# Reshaping a minibinder for a Halorubellus branching enzyme

The surface this minibinder covered is a patch of strands and loops, with aromatic side chains set among charged ones. It belongs to the 1,4-alpha-glucan branching enzyme from Halorubellus, and the sequence used may be a single domain.

Target: MSRTVLPSGGQGDATTNHEAIRRWAAARDATPARAGPNAEGVLRFTFPDTDRFAAITWSEFFATFERERLAFVYEPTDDASRFYKFVDRDAV

Starting binder, 68 residues: MFTKEEKKIIKILMKSSKLSRKDAIKVLNVLREYKKNGTPEKEVKNFIEQQLGLKKSEFNFLLRYVMQ

Predicted starting complex, target first:
């Protein structure tokens, strides 16, 4: 289990495991999306009670995730938390 | 204790991004660290864009907080 110290002084988990990210999203009914137009947008998730966004497939999500060498930081102790952050994999 | 500006950021995140107060504070603390560490503007913008539902003025407010 990889751990990243959050700026608030708490611990968050960092992962590059695709299945773990899918499970995190499924627990929150979140779907993969982009924040901006086309392939130039940043990766994000859409939650059920938020604005509609350009949905993408998990295949496209993870292709971008790997191409940009990202890691996924999330709150491991609160399964209702929607906090997340993408960071440079080399900074983990 | 949060400054007036930081309290506004928390309110924006809770209202516009639908975050709990606890999660909004986590996001604020990331922004505080970016400000402290002089994080490159592109990285800051990417993080703020992940925070969903922000109007252009709200996005710019958060960005200015970090970059000033």
């Amino acid at each position: 289990m990889s751990r990243t110290v959050l700026p608030s002084g708490g611990q968050g988990d960092a992962t590059t495991n695709h299945e773990a990210i899918r499970r995190w999203a499924a627990a929150r009914d979140a779907t993969p999306a982009r924040a901006g137009p086309n392939a130039e947008g940043v990766l994000r998730f859409t939650f059920p009670d938020t604005d509609r966004f350009a949905a993408i497939t998990w295949s496209e999500f993870f292709a971008t995730f790997e191409r940009e060498r990202l890691a996924f930081v999330y709150e491991p102790t609160d399964d209702a938390s929607r906090f997340y952050k993408f960071v440079d994999r080399d900074a983990v | 204790m949060f400054t007036k500006e930081e309290k506004k950021i928390i309110k924006i995140l809770m209202k516009s991004s639908k975050l709990s107060r606890k999660d909004a504070i986590k996001v604020l603390n990331v922004l505080r660290e970016y400000k402290k560490n002089g994080t490159p503007e592109k990285e800051v913008k990417n993080f703020i864009e992940q925070q969903l539902g922000l109007k252009k003025s709200e996005f710019n407010f958060l960005l200015r907080y970090v970059m000033q």

Nothing here was measured: every structure and every effect was computed. Each candidate was made from the working design, the best so far, and compared with it. Swaps, always in the binder, were kept only if the candidate took over that role.

## Y34R

Binder Tyr34, in helix 2, rested against target Lys85 and hydrogen-bonded to it. With arginine, predicted binding was much weaker, and the complex could not be modelled reliably. Losing the ring and putting a positive charge beside lysine probably both hurt.

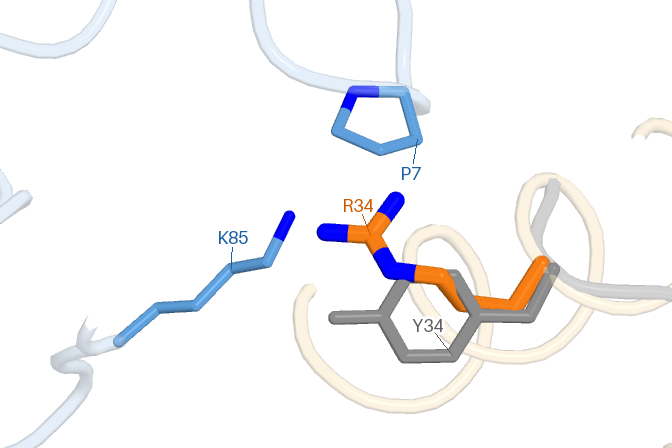
Y34R overlaid on the earlier pose near Pro7 and Lys85, with the old side chain gray, the new orange and target residues blue. Each close-up shows one of several predicted models, with close polar atoms joined by dashes; the text goes by what most predictions agree on, which may be fewer bonds.

## V30M and N46Q

Val30 in helix 2 nestled against target Pro7, Phe83 and Lys85, while Asn46 in helix 3 grazed target Val42. Predicted affinity decreased, leaving the binding mode uncertain. Methionine may be too long for valine's niche, but neither swap was tested alone.

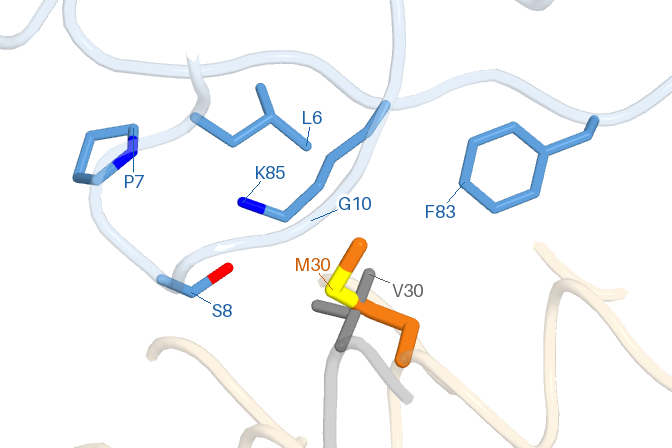
V30M with target Pro7, Phe83 and Lys85.

## F47G

Phe47 in helix 3 lay against target Lys85. Removing its side chain was predicted to destabilize the complex. Gly47 made no lasting contact, and binder Tyr34 also let go of Lys85, despite new contacts elsewhere with target Arg82, Phe83 and Phe86. The two rings may hold the lysine cooperatively.

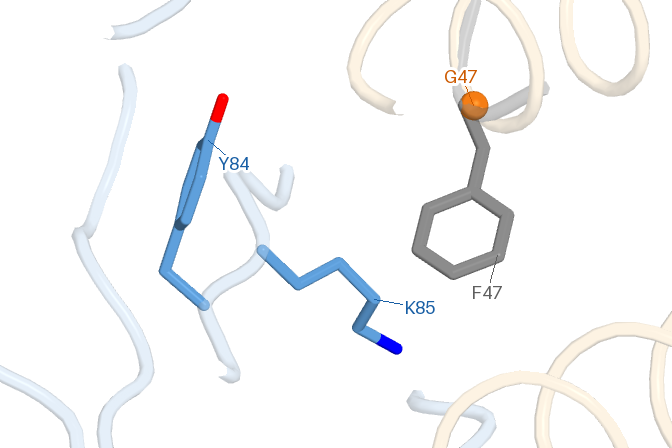
F47G beside target Tyr84 and Lys85.

## K26Y, Q50H and L52I

Lys26 in helix 2 formed a salt bridge with target Glu75 and touched Phe83. Gln50 in helix 3 met target Tyr84, and the loop residue Leu52 met target Arg44 and Phe53. The predicted loss was large, with no trustworthy pose. Tyrosine cannot form a salt bridge, though any of the three could have contributed.

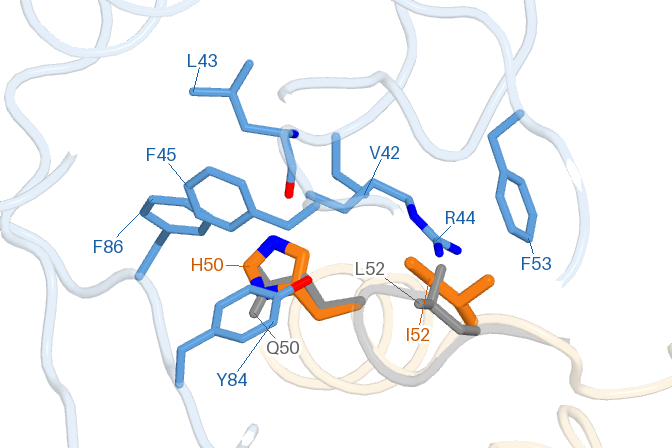
Q50H and L52I overlaid on the earlier pose near target Arg44, Phe53 and Tyr84.

## K26Y

Here only Lys26, the partner of target Glu75, changed. This candidate was expected to be a far weaker binder and could not be placed with confidence. One swap was enough, suggesting that a ring beside target Phe83 cannot substitute for the charge pair.

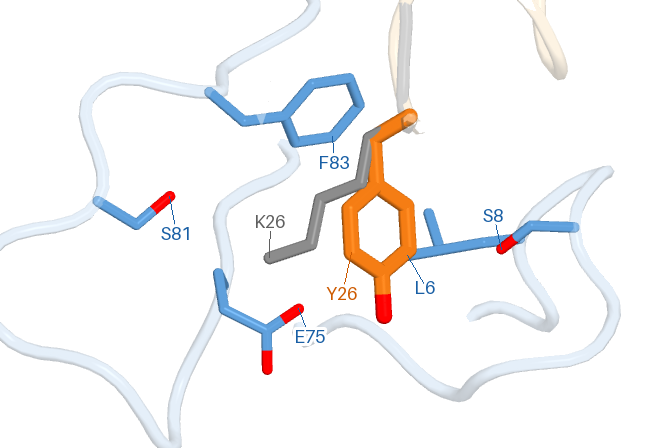
K26Y overlaid on the earlier pose near target Glu75 and Phe83.

## V27M, Q50I and Q51Y

Val27 in helix 2 touched target Phe83 and Gln50 touched target Tyr84, whereas Gln51 had no regular partner. Predicted binding was weaker, and the geometry doubtful. Extra bulk or the loss of two polar amides might be responsible.

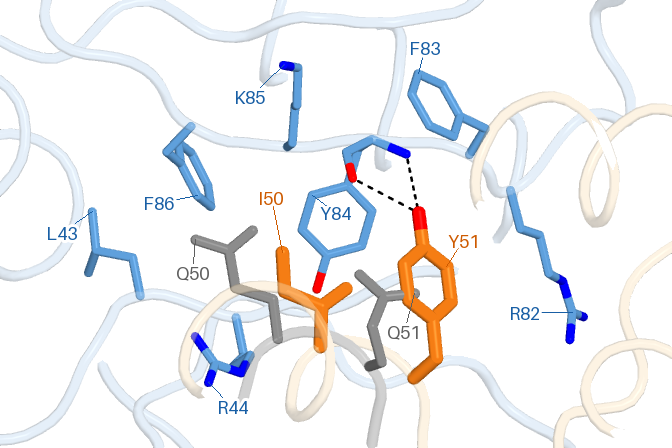
Q50I and Q51Y near target Arg44, Tyr84 and Phe86.

## V30W

Tryptophan replaced Val30 amid target Pro7, Phe83 and Lys85. The result was a predicted loss, without a dependable pose. The site probably suits a compact hydrophobic group better than a double ring.

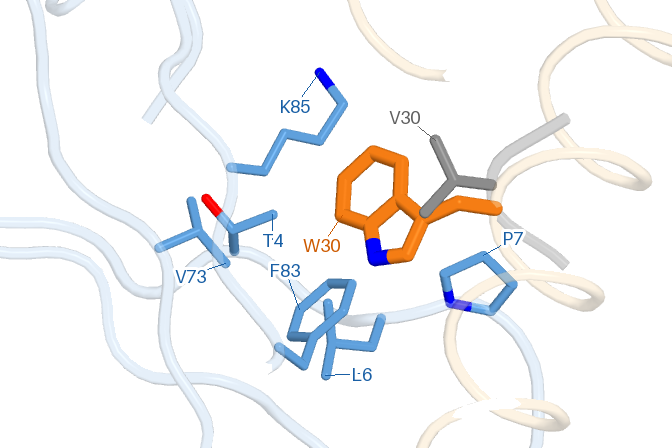
V30W with target Pro7, Phe83 and Lys85.

## E33P, N46R and Q50F

Glu33 in helix 2 leaned on target Pro7, Asn46 skimmed target Val42, and Gln50 sat against target Tyr84. Predicted affinity fell, and no convincing arrangement emerged. Proline disrupts helical hydrogen bonding, which makes it one suspect of three.

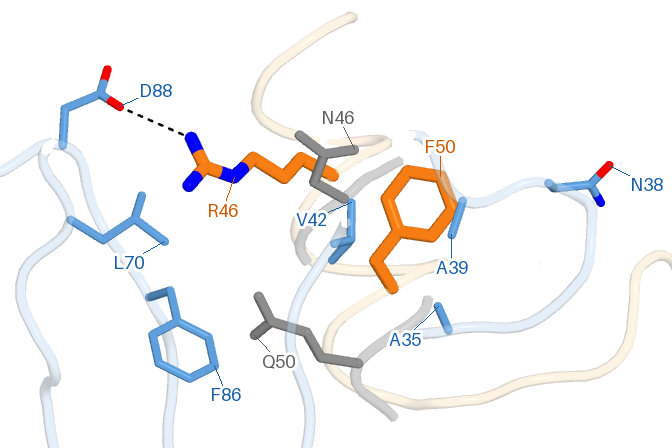
Q50F and N46R near target Val42 and Phe86.

## Y34Q, F47V and L52R

Tyr34 and Phe47 shared target Lys85, and Leu52 contacted target Arg44 and Phe53. Together the swaps were predicted to destabilize the complex severely, and its structure was unresolved. Removing both rings from the lysine plausibly hurt, as might setting arginine near Arg44.

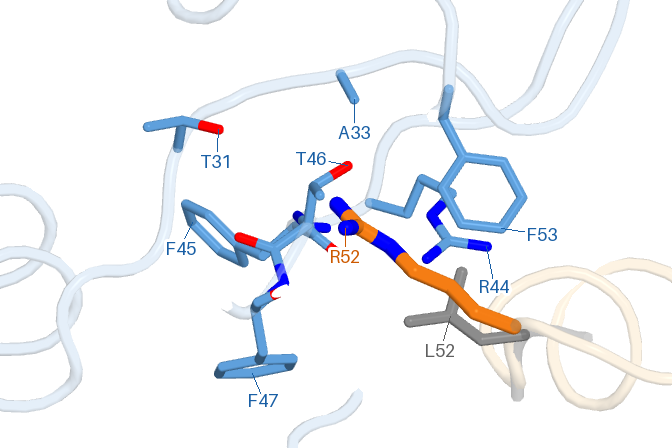
L52R overlaid on the earlier pose near target Arg44 and Phe53.

## D23E, V30I and E33A

Asp23 in helix 2 hydrogen-bonded to target Ser81 and the backbone of Arg82, while Val30 and Glu33 both touched target Pro7. Predicted binding was far weaker, with no reliable placement. Glutamate keeps the charge, but its longer reach may spoil those bonds, and isoleucine may crowd its neighbours.

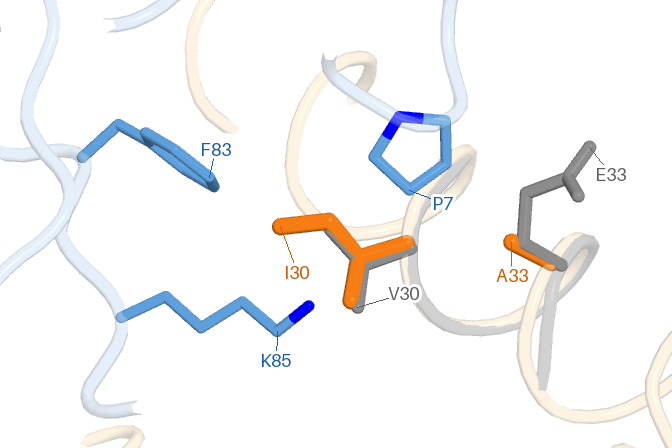
V30I and E33A overlaid on the earlier pose near target Pro7, Phe83 and Lys85.

## K8E and L52G

Lys8 in helix 1 stayed clear of the target, and Leu52 rested on target Arg44 and Phe53. The pair gave a predicted gain and entered the working design.

Gly52 only brushed target Asp51 and Phe53, but binder Gly53 gained a backbone hydrogen bond to that aspartate. Binder Glu33 left target Pro7. A more flexible loop may have allowed the new bond, although Glu8, still without contacts, could share the credit.

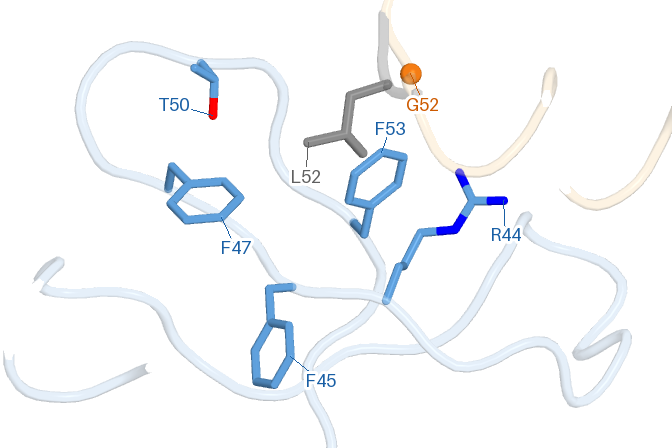
L52G near target Arg44, Thr50 and Phe53.

## K55T and R64K

Neither Lys55, in a loop, nor Arg64, in helix 4, held the target. Predicted affinity decreased sharply. The binder shifted, bringing its Asn46 onto target Val42 and breaking the bond from its Gly53 to target Asp51. Neither new side chain engaged the target, so the effect was presumably indirect.

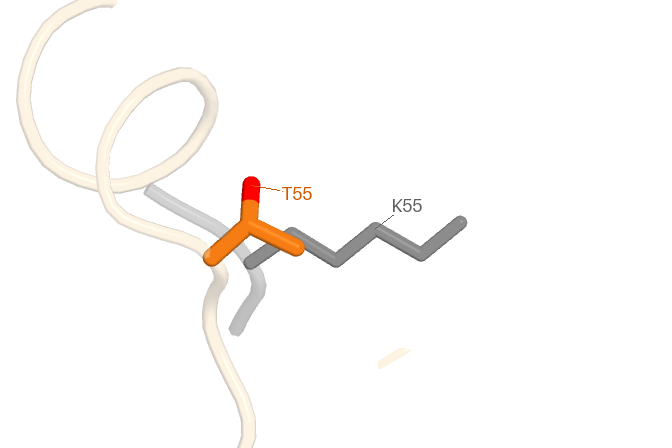
K55T, with no target residue close enough to draw.

## K18N and Q50L

The loop residue Lys18 touched target Thr50, and Gln50 by now hydrogen-bonded to the backbone of target Tyr84 as well as resting on it. The candidate was expected to be a much weaker binder.

Yet Asn18 bonded to target Asp49, and Leu50 spread over target Arg44, Tyr84, Lys85 and Phe86, making backbone bonds to the first two. Binder Tyr34 stopped packing against Lys85. That slip, or the missing lysine charge and glutamine amide, may have outweighed the additions.

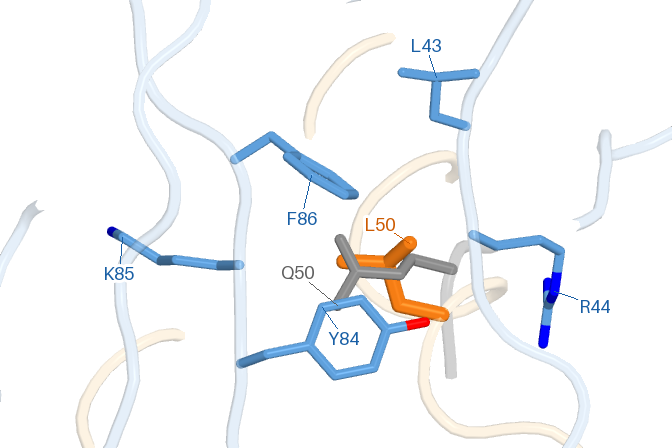
Q50L among target Arg44, Tyr84, Lys85 and Phe86.

## D23K, F47M and E49K

Asp23 bonded to target Ser81 and Arg82, Phe47 covered target Lys85, and Glu49 in helix 3 just reached target Arg44. A large predicted loss followed, with the pose in doubt. Two charge reversals near target arginines could be repulsive, and Lys85 also lost an aromatic partner.

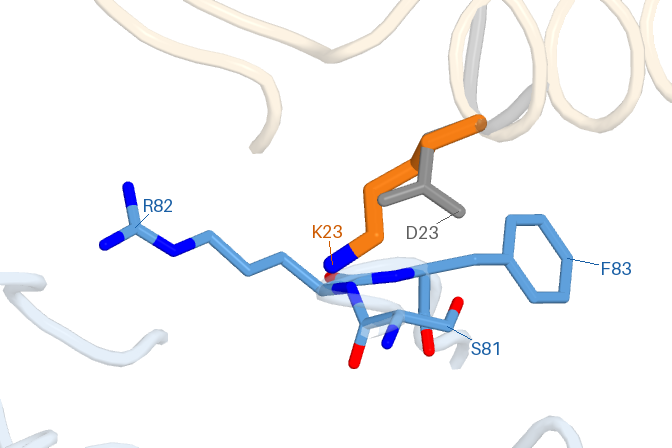
D23K overlaid on the earlier pose near target Ser81, Arg82 and Phe83.

## F59I

Phe59 in helix 4 had no persistent contact with the target. Isoleucine was predicted to stabilize the complex and was carried forward. It made no lasting contact either, so the interface does not explain the result. Packing within the binder is one possibility.

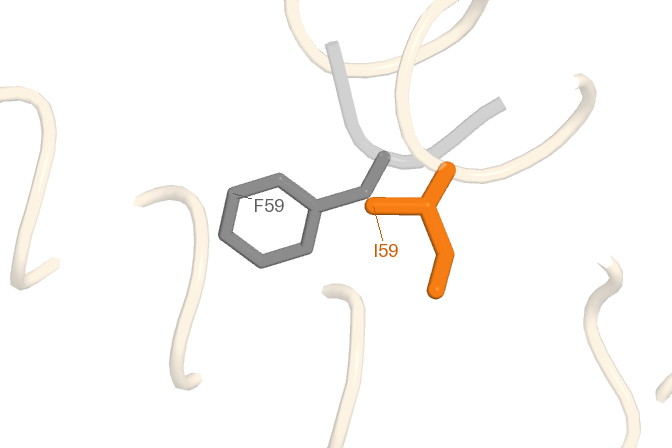
F59I, with no target residue within drawing range.

## M1P, R64K and Y65W

Met1 at the chain's start and Arg64 and Tyr65 in helix 4 all lacked target partners. Predicted affinity increased, and all three swaps joined the working design. No new contacts account for this. R64K had also appeared in a large predicted loss, so its own effect remains unknown.

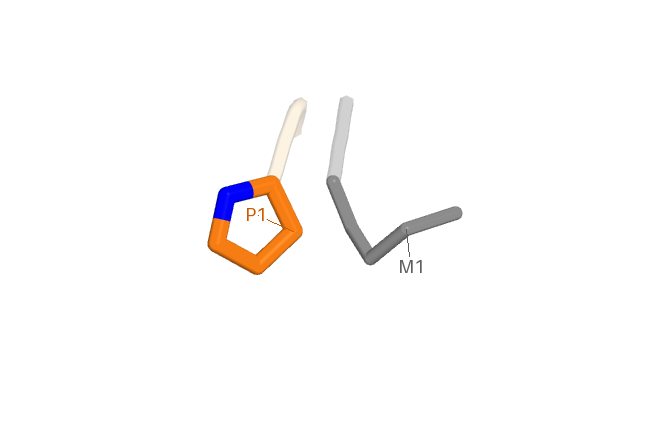
M1P, with no target residue near enough to show.

## D23T, V30Y and E33Q

Asp23 still bonded to target Ser81 and Arg82, Val30 lay on target Phe83 and Lys85, and Glu33 was now free. Predicted binding weakened greatly, and no credible pose was found. Losing the carboxylate and putting another large ring at position 30 are both plausible causes.

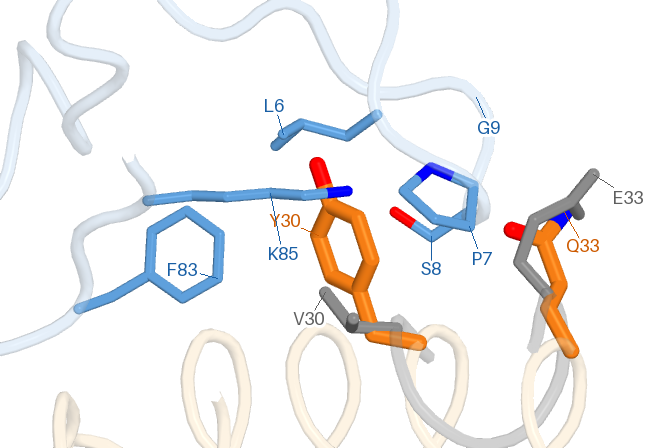
V30Y and E33Q near target Pro7, Phe83 and Lys85.

## N46H

Asn46 had come to hydrogen-bond with target Arg44 through both backbone and side chain. Histidine made for a weaker expected binder. It lay against target Val42 and lost both bonds, suggesting that the small amide fits the arginine better.

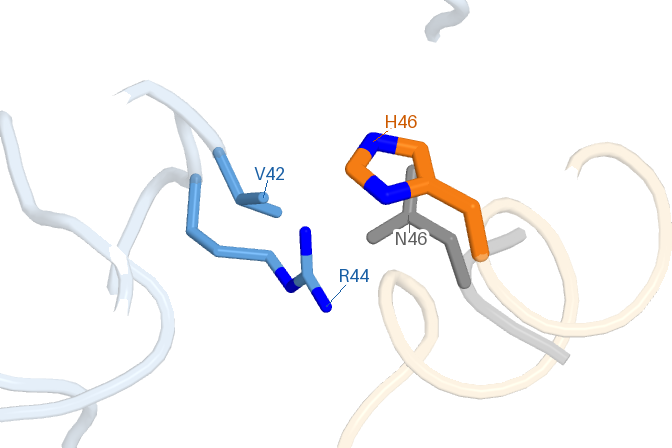
N46H with target Val42 and Arg44.

## D23N, K26H and Q50E

Asp23 held target Ser81 and Arg82, Lys26 paired with target Glu75, and Gln50 contacted target Arg44 and Tyr84. The predicted loss was large and the binder's position uncertain. Asparagine and mostly neutral histidine remove two charges from helix 2, while glutamate cannot normally donate a hydrogen bond as glutamine does. Any of these could matter.

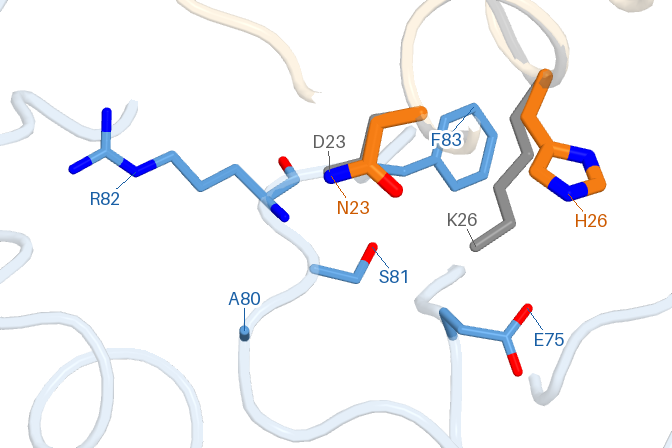
K26H and D23N overlaid on the earlier pose near target Glu75, Ser81 and Arg82.

## The final design

The best design overall carried M1P, K8E, L52G, F59I, R64K and Y65W. It was expected to be a far stronger binder than the start, and its interface was modelled with confidence.

Final binder: PFTKEEKEIIKILMKSSKLSRKDAIKVLNVLREYKKNGTPEKEVKNFIEQQGGLKKSEINFLLKWVMQ

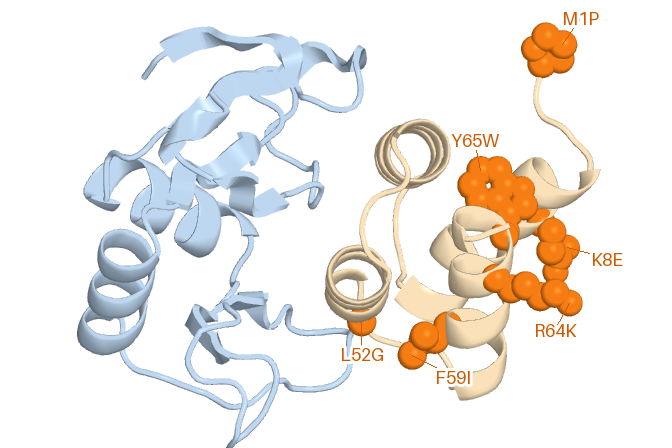
The final complex, with the target pale blue, the binder pale orange and the changed side chains as orange spheres.

## What this target wants

The predictions favor an interface carried by binder helices 2 and 3. Swaps made alone support a positive Lys26 opposite target Glu75, a compact Val30 against target Phe83 and Lys85, aromatic Tyr34 and Phe47 around that lysine, and a small amide, Asn46, bonding to target Arg44.

They also favor keeping Asp23 at target Ser81 and Arg82, Gln50 at target Arg44 and Tyr84, and Lys18 near target Asp49 and Thr50, though these were only changed in combination.

The models argue against bulk at position 30, lost or reversed charges at the polar contacts, and stripping the rings from around target Lys85. The predicted gains came from changes at the interface's edge or away from it, though such changes could also cost a great deal.